Nanobody variants against an ABM domain-containing protein

The starting design was a 121-residue nanobody that had no well-defined position on its target, an ABM domain-containing protein from Actinomycetes. All structures and binding outcomes here were computed, and none was measured in an assay.

Target sequence: MIARIWSAIATEKGAEAYRSHFEGSVVPSLRSVPGHRGAYLMERDSEGSVEIEVVTLWESMAAIRAFAGSDVDTAVVEPAARAALTGFDDTVTHFTVAVDTVQ

Starting nanobody: EVQLLESGGGLVQPGGSLRLSCAASGFFISFFLTSWVRQAPGKGPEWVSGIRGSNGNIYYADSVKGRFTISRDNSKNTLYLQMNSLRAEDTAVYYCAKTIKSGSDFTTLYRGQGTLVTVSS

This is the structural model for those sequences.
């Protein structure tokens, strides 16, 4: 299993908008993608802003490539996400999940 | 909590060298893009250099290429900046930062309190 990690930053209002976008668009879209296994949208206060970290879980790099295209390290950032965020990383990081204890 | 503790600043003559260190805690620098950002008196922040923890890709601002070298020690969770051939215009407070990159733009998520570098005769 592969973890795909992406970082962004928003205002409090932007983070609310991004959560709405994530729940209303990203989650349903990801559920239809073969090999997608789950996701976490995580938030932390950052000096009056909200730091955002998104982890998506995948069966394989092949499943990620089918979702993200041949340039797998490039973030997939939809217009509604761009509109909600103060900034985002255009590069994602991938990790092999060596141990998974989530039930 | 995230902490970034910069050290190694000081007073140096033009042409001199300094090495800055940044001890990070609350996150692993091996997972993220970490950078040095500087702020000269009366100016806005200027991104200087960054290293992407996951793949080791290194980036420099044009103003420091060939003079500054970024490095890290993942086992100590520590970022370094070797500054050579220092000039008066390098005078600034230097911050260690957890950053994100979109195109040519670097955005700071967190930074430390900074360490002062003064280049003067």
């Amino acid at each position: 299993m592969i973890a795909r990690i992406w970082s962004a930053i928003a205002t409090e209002k932007g983070a609310e908008a991004y959560r709405s976008h994530f729940e209303g668009s990203v989650v349903p879209s990801l559920r239809s993608v073969p090999g997608h296994r789950g996701a976490y949208l995580m938030e932390r206060d950052s000096e009056g802003s909200v730091e955002i970290e998104v982890v998506t879980l995948w069966e394989s790099m092949a499943a990620i490539r089918a979702f993200a295209g041949s340039d797998v390290d490039t973030a997939v950032v939809e217009p509604a996400a761009r509109a909600a965020l103060t900034g985002f990383d255009d590069t994602v990081t991938h990790f092999t999940v060596a141990v998974d204890t989530v039930q | 909590e995230v902490q970034l503790l910069e050290s190694g600043g000081g007073l140096v003559q033009p042409g001199g060298s300094l090495r800055l260190s940044c001890a990070a805690s609350g996150f692993f620098i091996s997972f993220f893009l970490t950078s040095w950002v500087r702020q000269a008196p009366g100016k806005g922040p200027e991104w200087v250099s960054g290293i992407r923890g996951s793949n080791g890709n290194i980036y420099y601002a044009d103003s420091v290429k060939g003079r500054f070298t970024i490095s890290r020690d993942n086992s100590k969770n520590t970022l370094y900046l070797q500054m050579n051939s220092l000039r008066a215009e390098d005078t600034a407070v230097y911050y260690c930062a957890k950053t994100i990159k979109s195109g040519s733009d670097f955005t700071t998520l967190y930074r430390g309190q900074g360490t002062l570098v003064t280049v003067s005769s």

Residues are numbered sequentially along each chain, without an antibody numbering scheme, and every mutation is in the nanobody.

The first design changed F to I at position 31 in CDR1 and I to L at position 100 in CDR3, and the pair seemed to help predicted binding. The nanobody now had a defined position, with I31 against target F95 and L100 against target S7, A8, I9, F88 and D89. Leucine branches farther from the backbone than isoleucine, which may have let it fit where those two stretches of the target meet, though neither mutation was tried alone. This design became the current lead.

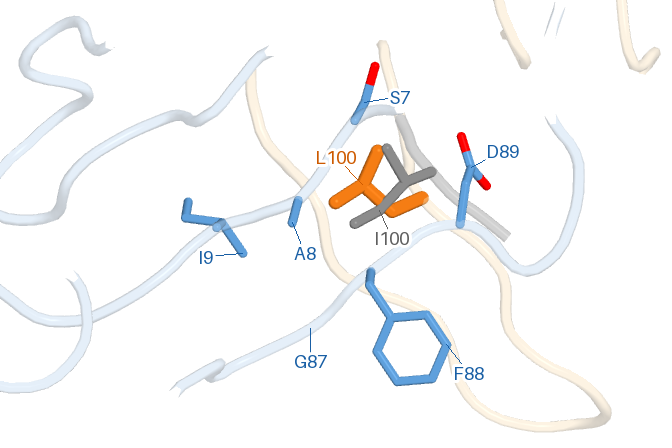
I to L at position 100, with the old side chain gray, the new one orange, and target S7, A8, I9, G87, F88 and D89 blue. Dashes in these pictures mark polar contacts in a single prediction; the discussion ignores those that don't recur across predictions.

When introduced into the lead, L to F at position 100 and L to A at position 109, both in CDR3, were predicted to impair binding severely. Both leucines had touched target I9, and without them the nanobody could not be placed reliably. A phenyl ring may have crowded the site at 100, while alanine probably fell short of I9. The lead was kept.

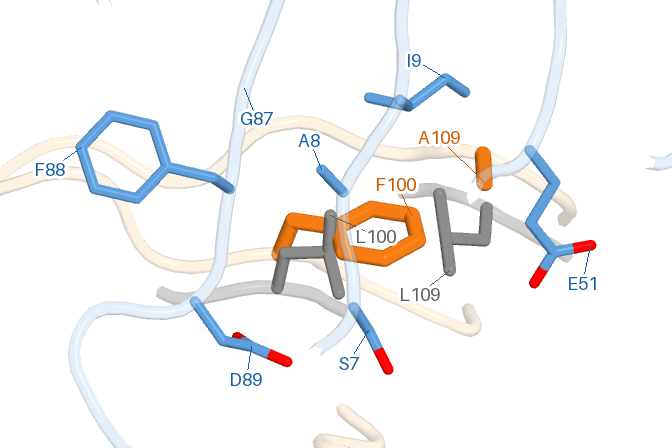
L to F at position 100 and L to A at position 109, with target S7, A8, I9, E51, F88 and D89.

For T to L at position 107 with Y to R at position 110, both in CDR3, the takeaway was a large drop in predicted binding. In the lead, T107 rested on target I9, and Y110 hydrogen-bonded to target R44 and E51. The variant had no convincing binding mode and was dropped. Arginine could in principle pair with E51, but it removed an aromatic ring and may have been repelled by R44.

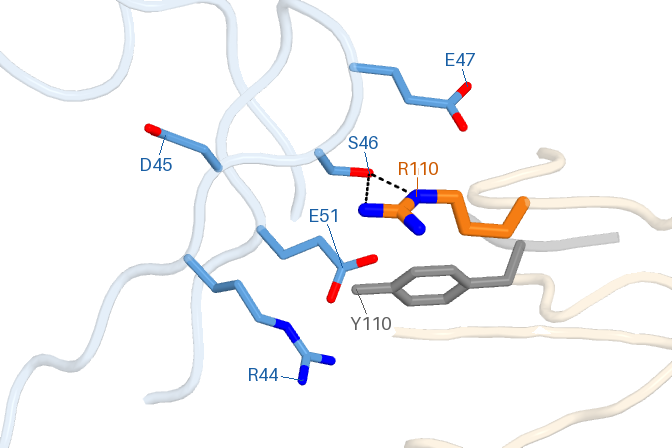
Y to R at position 110, with target R44, D45, S46, E47 and E51.

The computed affinity with K to R at position 98 and L to P at position 109 trailed the lead's by a wide margin. K98, at the base of CDR3, had formed a salt bridge with target E51 while lying close to the like-charged target R44. No dependable complex emerged. The bulkier arginine may have suited that spot poorly, or proline may have bent the backbone where L109 had met target I9.

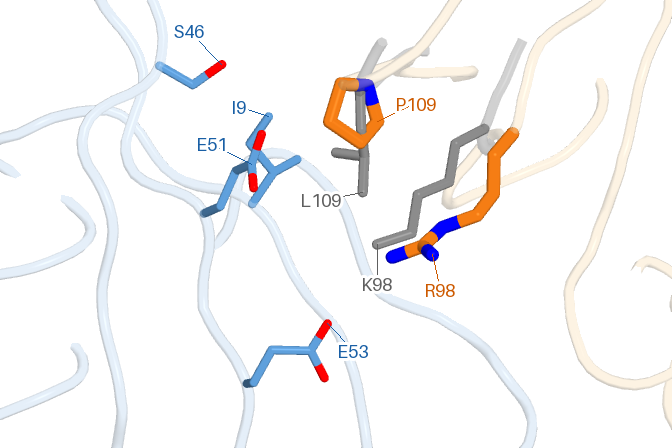
L to P at position 109 and K to R at position 98, with target I9, S46, E51 and E53.

As for K to Y at position 98 with L to N at position 100, this design was predicted to bind far more loosely than the lead, and its placement was uncertain. Tyrosine could not keep the salt bridge to target E51, and asparagine put a polar amide where leucine had covered target I9 and F88. Either loss might have been enough.

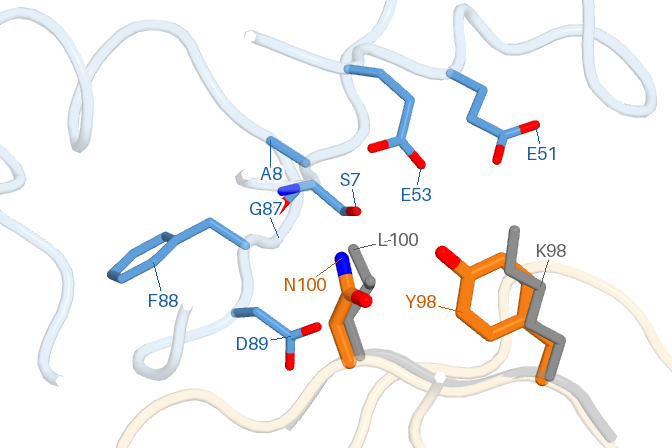
L to N at position 100 and K to Y at position 98, laid onto the earlier design's pose, with target S7, A8, E51, E53, F88 and D89.

Changing I to M at position 31 and L to H at position 100 appeared to hurt modelled binding badly. The contacts of I31 with target F95 and of L100 with the patch around target F88 gave way to an unresolved interface. Methionine is hydrophobic but more flexible, while histidine is flat and polar, so I suspected the histidine more, without being able to separate them.

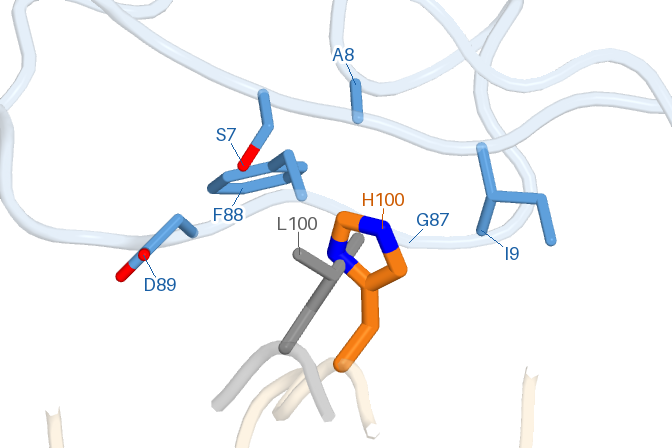
L to H at position 100, with target S7, A8, I9, G87, F88 and D89.

Placed in the same lead, L to F at position 100 and S to T at position 102 impaired predicted binding. S102, in CDR3, had lain against target F88 and D90, beside the patch covered by L100, and the variant found no settled position. The loss was smaller than in the earlier design with F100, but both were consistent with a site that fitted leucine better than an aromatic ring.

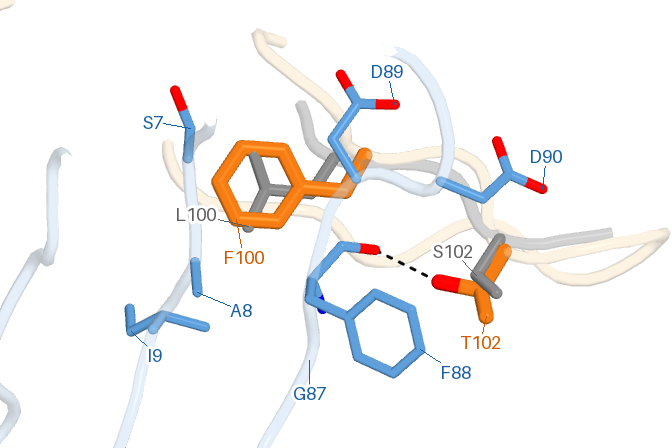
L to F at position 100 and S to T at position 102, with target S7, A8, I9, F88, D89 and D90.

With I to L at position 31 and L to T at position 100, the upshot was that predicted binding deteriorated sharply. Neither the contact with target F95 nor those around target F88 could be traced with confidence. Threonine is short, polar and branched next to the backbone like the starting isoleucine, so it plausibly left the leucine's space unfilled.

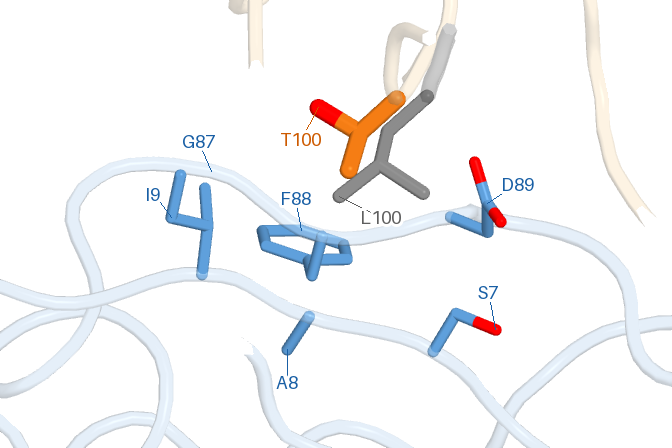
L to T at position 100, with target S7, A8, I9, G87, F88 and D89.

The affinity expected from S to T at position 54 in CDR2 and G to E at position 103 in CDR3 fell below the lead's. S54 had sat against target T93, whereas T54 only grazed it. E103 kept the backbone hydrogen bond that glycine had made to target D90. The weaker T93 contact could have been responsible, as could a new negative charge near that aspartate.

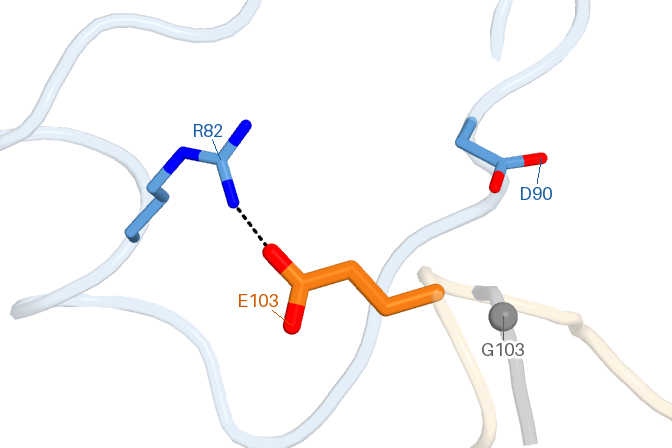
G to E at position 103, with target R82 and D90.

Turning to R to Y at position 52 with Y to D at position 110, the prediction was much looser binding. R52, in CDR2, had formed salt bridges with target D89 and D90 and touched T91, and tyrosine offered no charge to replace it. Aspartate at 110 gave up the ring and would have brought an acid near target E51. These remained inferences, since the variant had no trustworthy orientation.

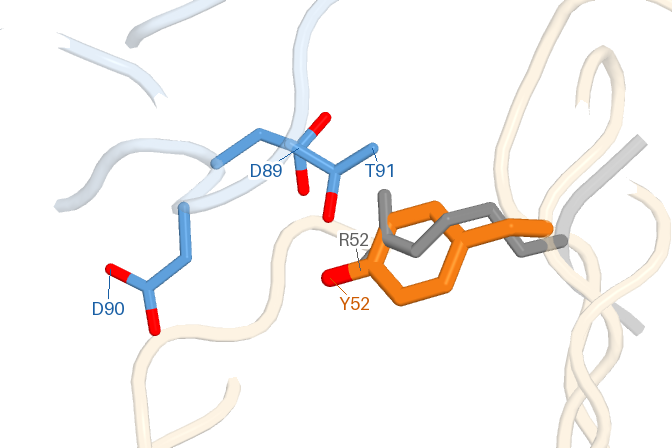
R to Y at position 52, with target D89, D90 and T91.

The CDR3 mutations K to H at position 101 and G to N at position 103 seemed to hurt computed binding. Both original residues had hydrogen-bonded to target D90 through their backbones, and the variant lacked a clear binding position. Such bonds need no particular side chain, so the contacts alone did not explain the loss. The loop may have changed shape.

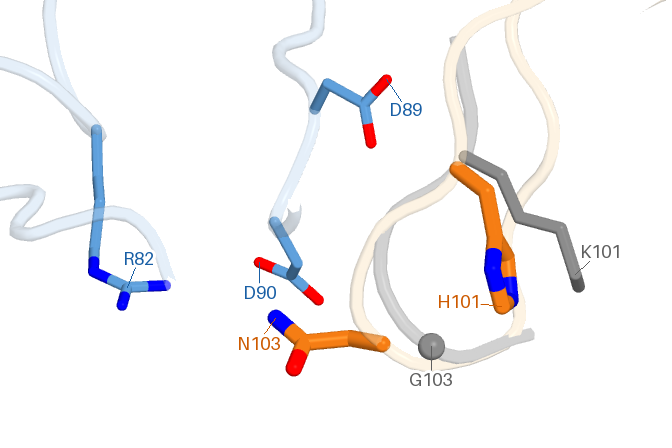
K to H at position 101 and G to N at position 103, with target R82, D89 and D90.

Introducing S to Y at position 102 and Y to S at position 110 greatly impaired modelled binding. The nanobody again could not be located with any certainty. Tyrosine may have been too large for the space beside target F88 and D90, and serine was probably too short to reach target R44 and E51 as Y110 had.

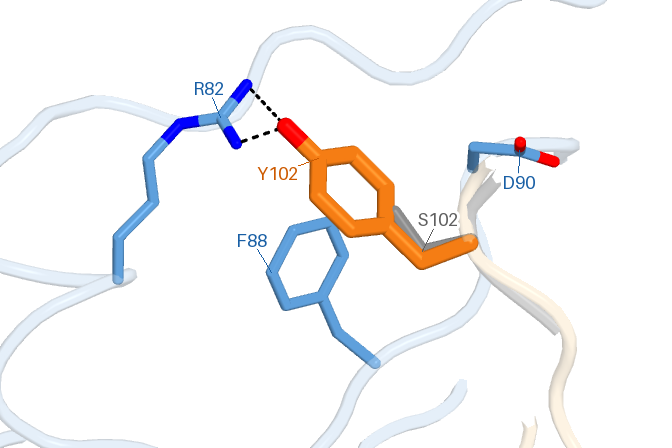
S to Y at position 102, with target R82, F88 and D90.

The verdict on Y to W at position 110 alone was that predicted binding held roughly steady. The tyrosine's hydrogen bonds disappeared, and tryptophan merely brushed target R44, S46 and E51. This suggested that those bonds were dispensable as long as a large aromatic side chain remained. The first design stayed the current lead.

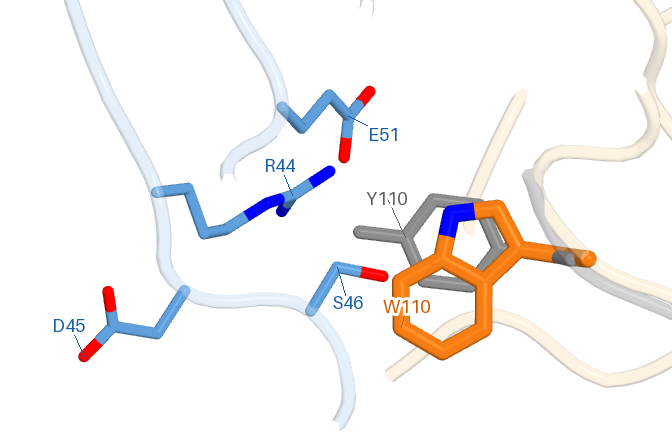
Y to W at position 110, with target R44, D45, S46 and E51.

The predicted affinity conferred by L to I at position 109 exceeded the lead's. Leucine had touched only target I9, while isoleucine reached both I9 and E51. Nearby, nanobody T107 gained a contact with target G87 and Y110 one with target S46, although nanobody R52 lost its salt bridge to target D90. Branching close to the backbone may have seated this end of CDR3 better against the target's strands. This design became the current lead.

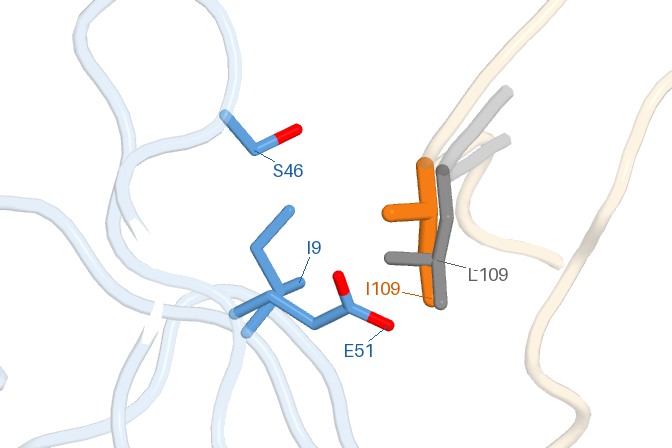
L to I at position 109, with target I9, S46 and E51.

On that background, S to N at position 102 with Y to W at position 110 gave tighter predicted binding. N102 touched target F88, as serine had. W110 lost the hydrogen bond to target R44 but kept one to E51 and lay along R44, D45 and S46. Target E53 gained a contact from nanobody F32 and a salt bridge from K98, while T107 left target G87. Since tryptophan alone had made little difference earlier, the gain might have come from N102, from W110 beside I109, or from the combination. Both mutations were carried into the new lead.

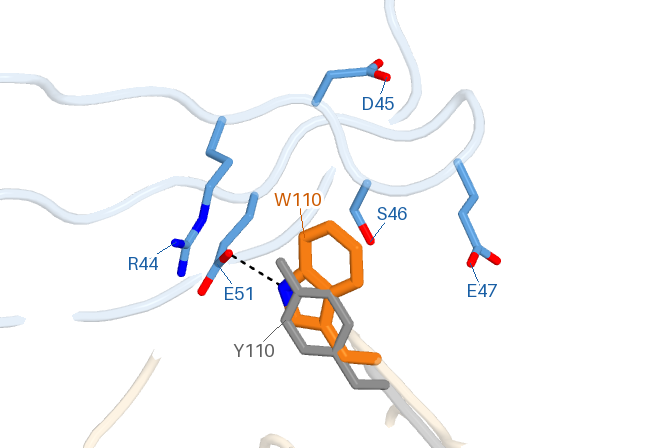
Y to W at position 110, with target R44, D45, S46, E47 and E51.

Changing L to D at position 100 and G to A at position 103 seemed to hurt predicted binding greatly. No reliable complex remained, and the lead stood. Burying a carboxylate against target I9 and F88, next to the acidic D89, would be costly, and alanine may also have restricted the backbone that bonded to target D90.

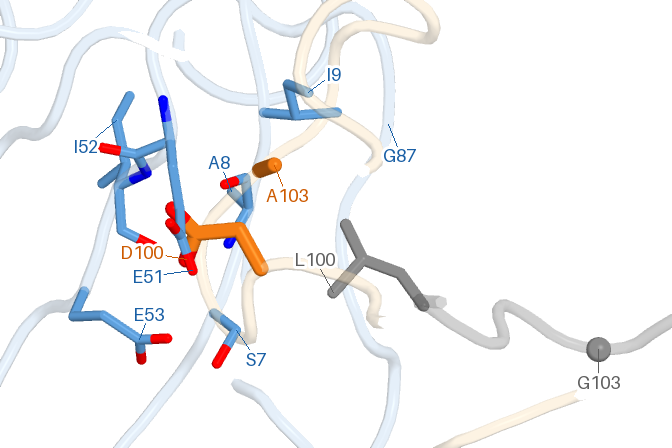
L to D at position 100 and G to A at position 103, laid onto the earlier design's pose, with target S7, A8, I9, E51, E53 and G87.

The best design overall carried I31, L100, N102, I109 and W110. It was predicted to bind far better than the start, with moderate confidence in its interface.

Final nanobody: EVQLLESGGGLVQPGGSLRLSCAASGFFISIFLTSWVRQAPGKGPEWVSGIRGSNGNIYYADSVKGRFTISRDNSKNTLYLQMNSLRAEDTAVYYCAKTLKNGSDFTTIWRGQGTLVTVSS

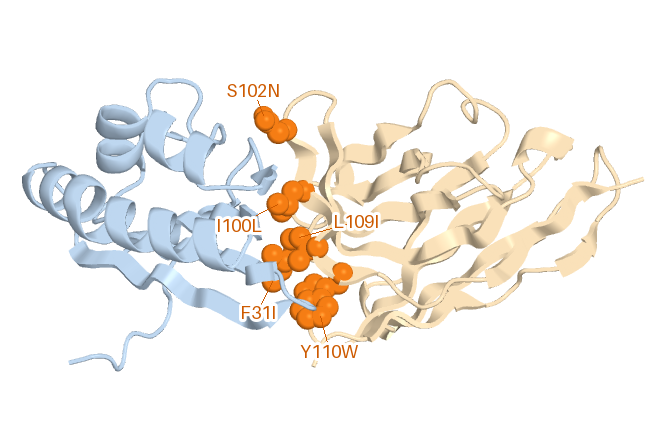
The whole final complex, with the target pale blue, the nanobody pale orange, and side chains that differ from the start as orange spheres.

For this target, the predictions favored an interface carried mainly by CDR3. At its center was leucine at 100, against target S7, A8, I9, F88 and D89. Isoleucine was preferred at 109, against target I9 and E51, and a large aromatic at 110, along target R44 to S46. From CDR1, a hydrophobic I31 covered target F95. Around these, the favored design met the target's acids with positive charges, K98 to E51 and E53 and R52 to D89. It also kept compact residues at 54, 102 and 103, with the backbone at 101 and 103 hydrogen-bonded to target D90.

The predictions disfavored designs with aromatic, polar or charged residues at 100, alanine or proline at 109, a non-aromatic residue at 110, or replacements for R52, K98 or G103. Each of those was tried only alongside a second mutation, so the warnings are firmest where the pattern recurred, above all at position 100.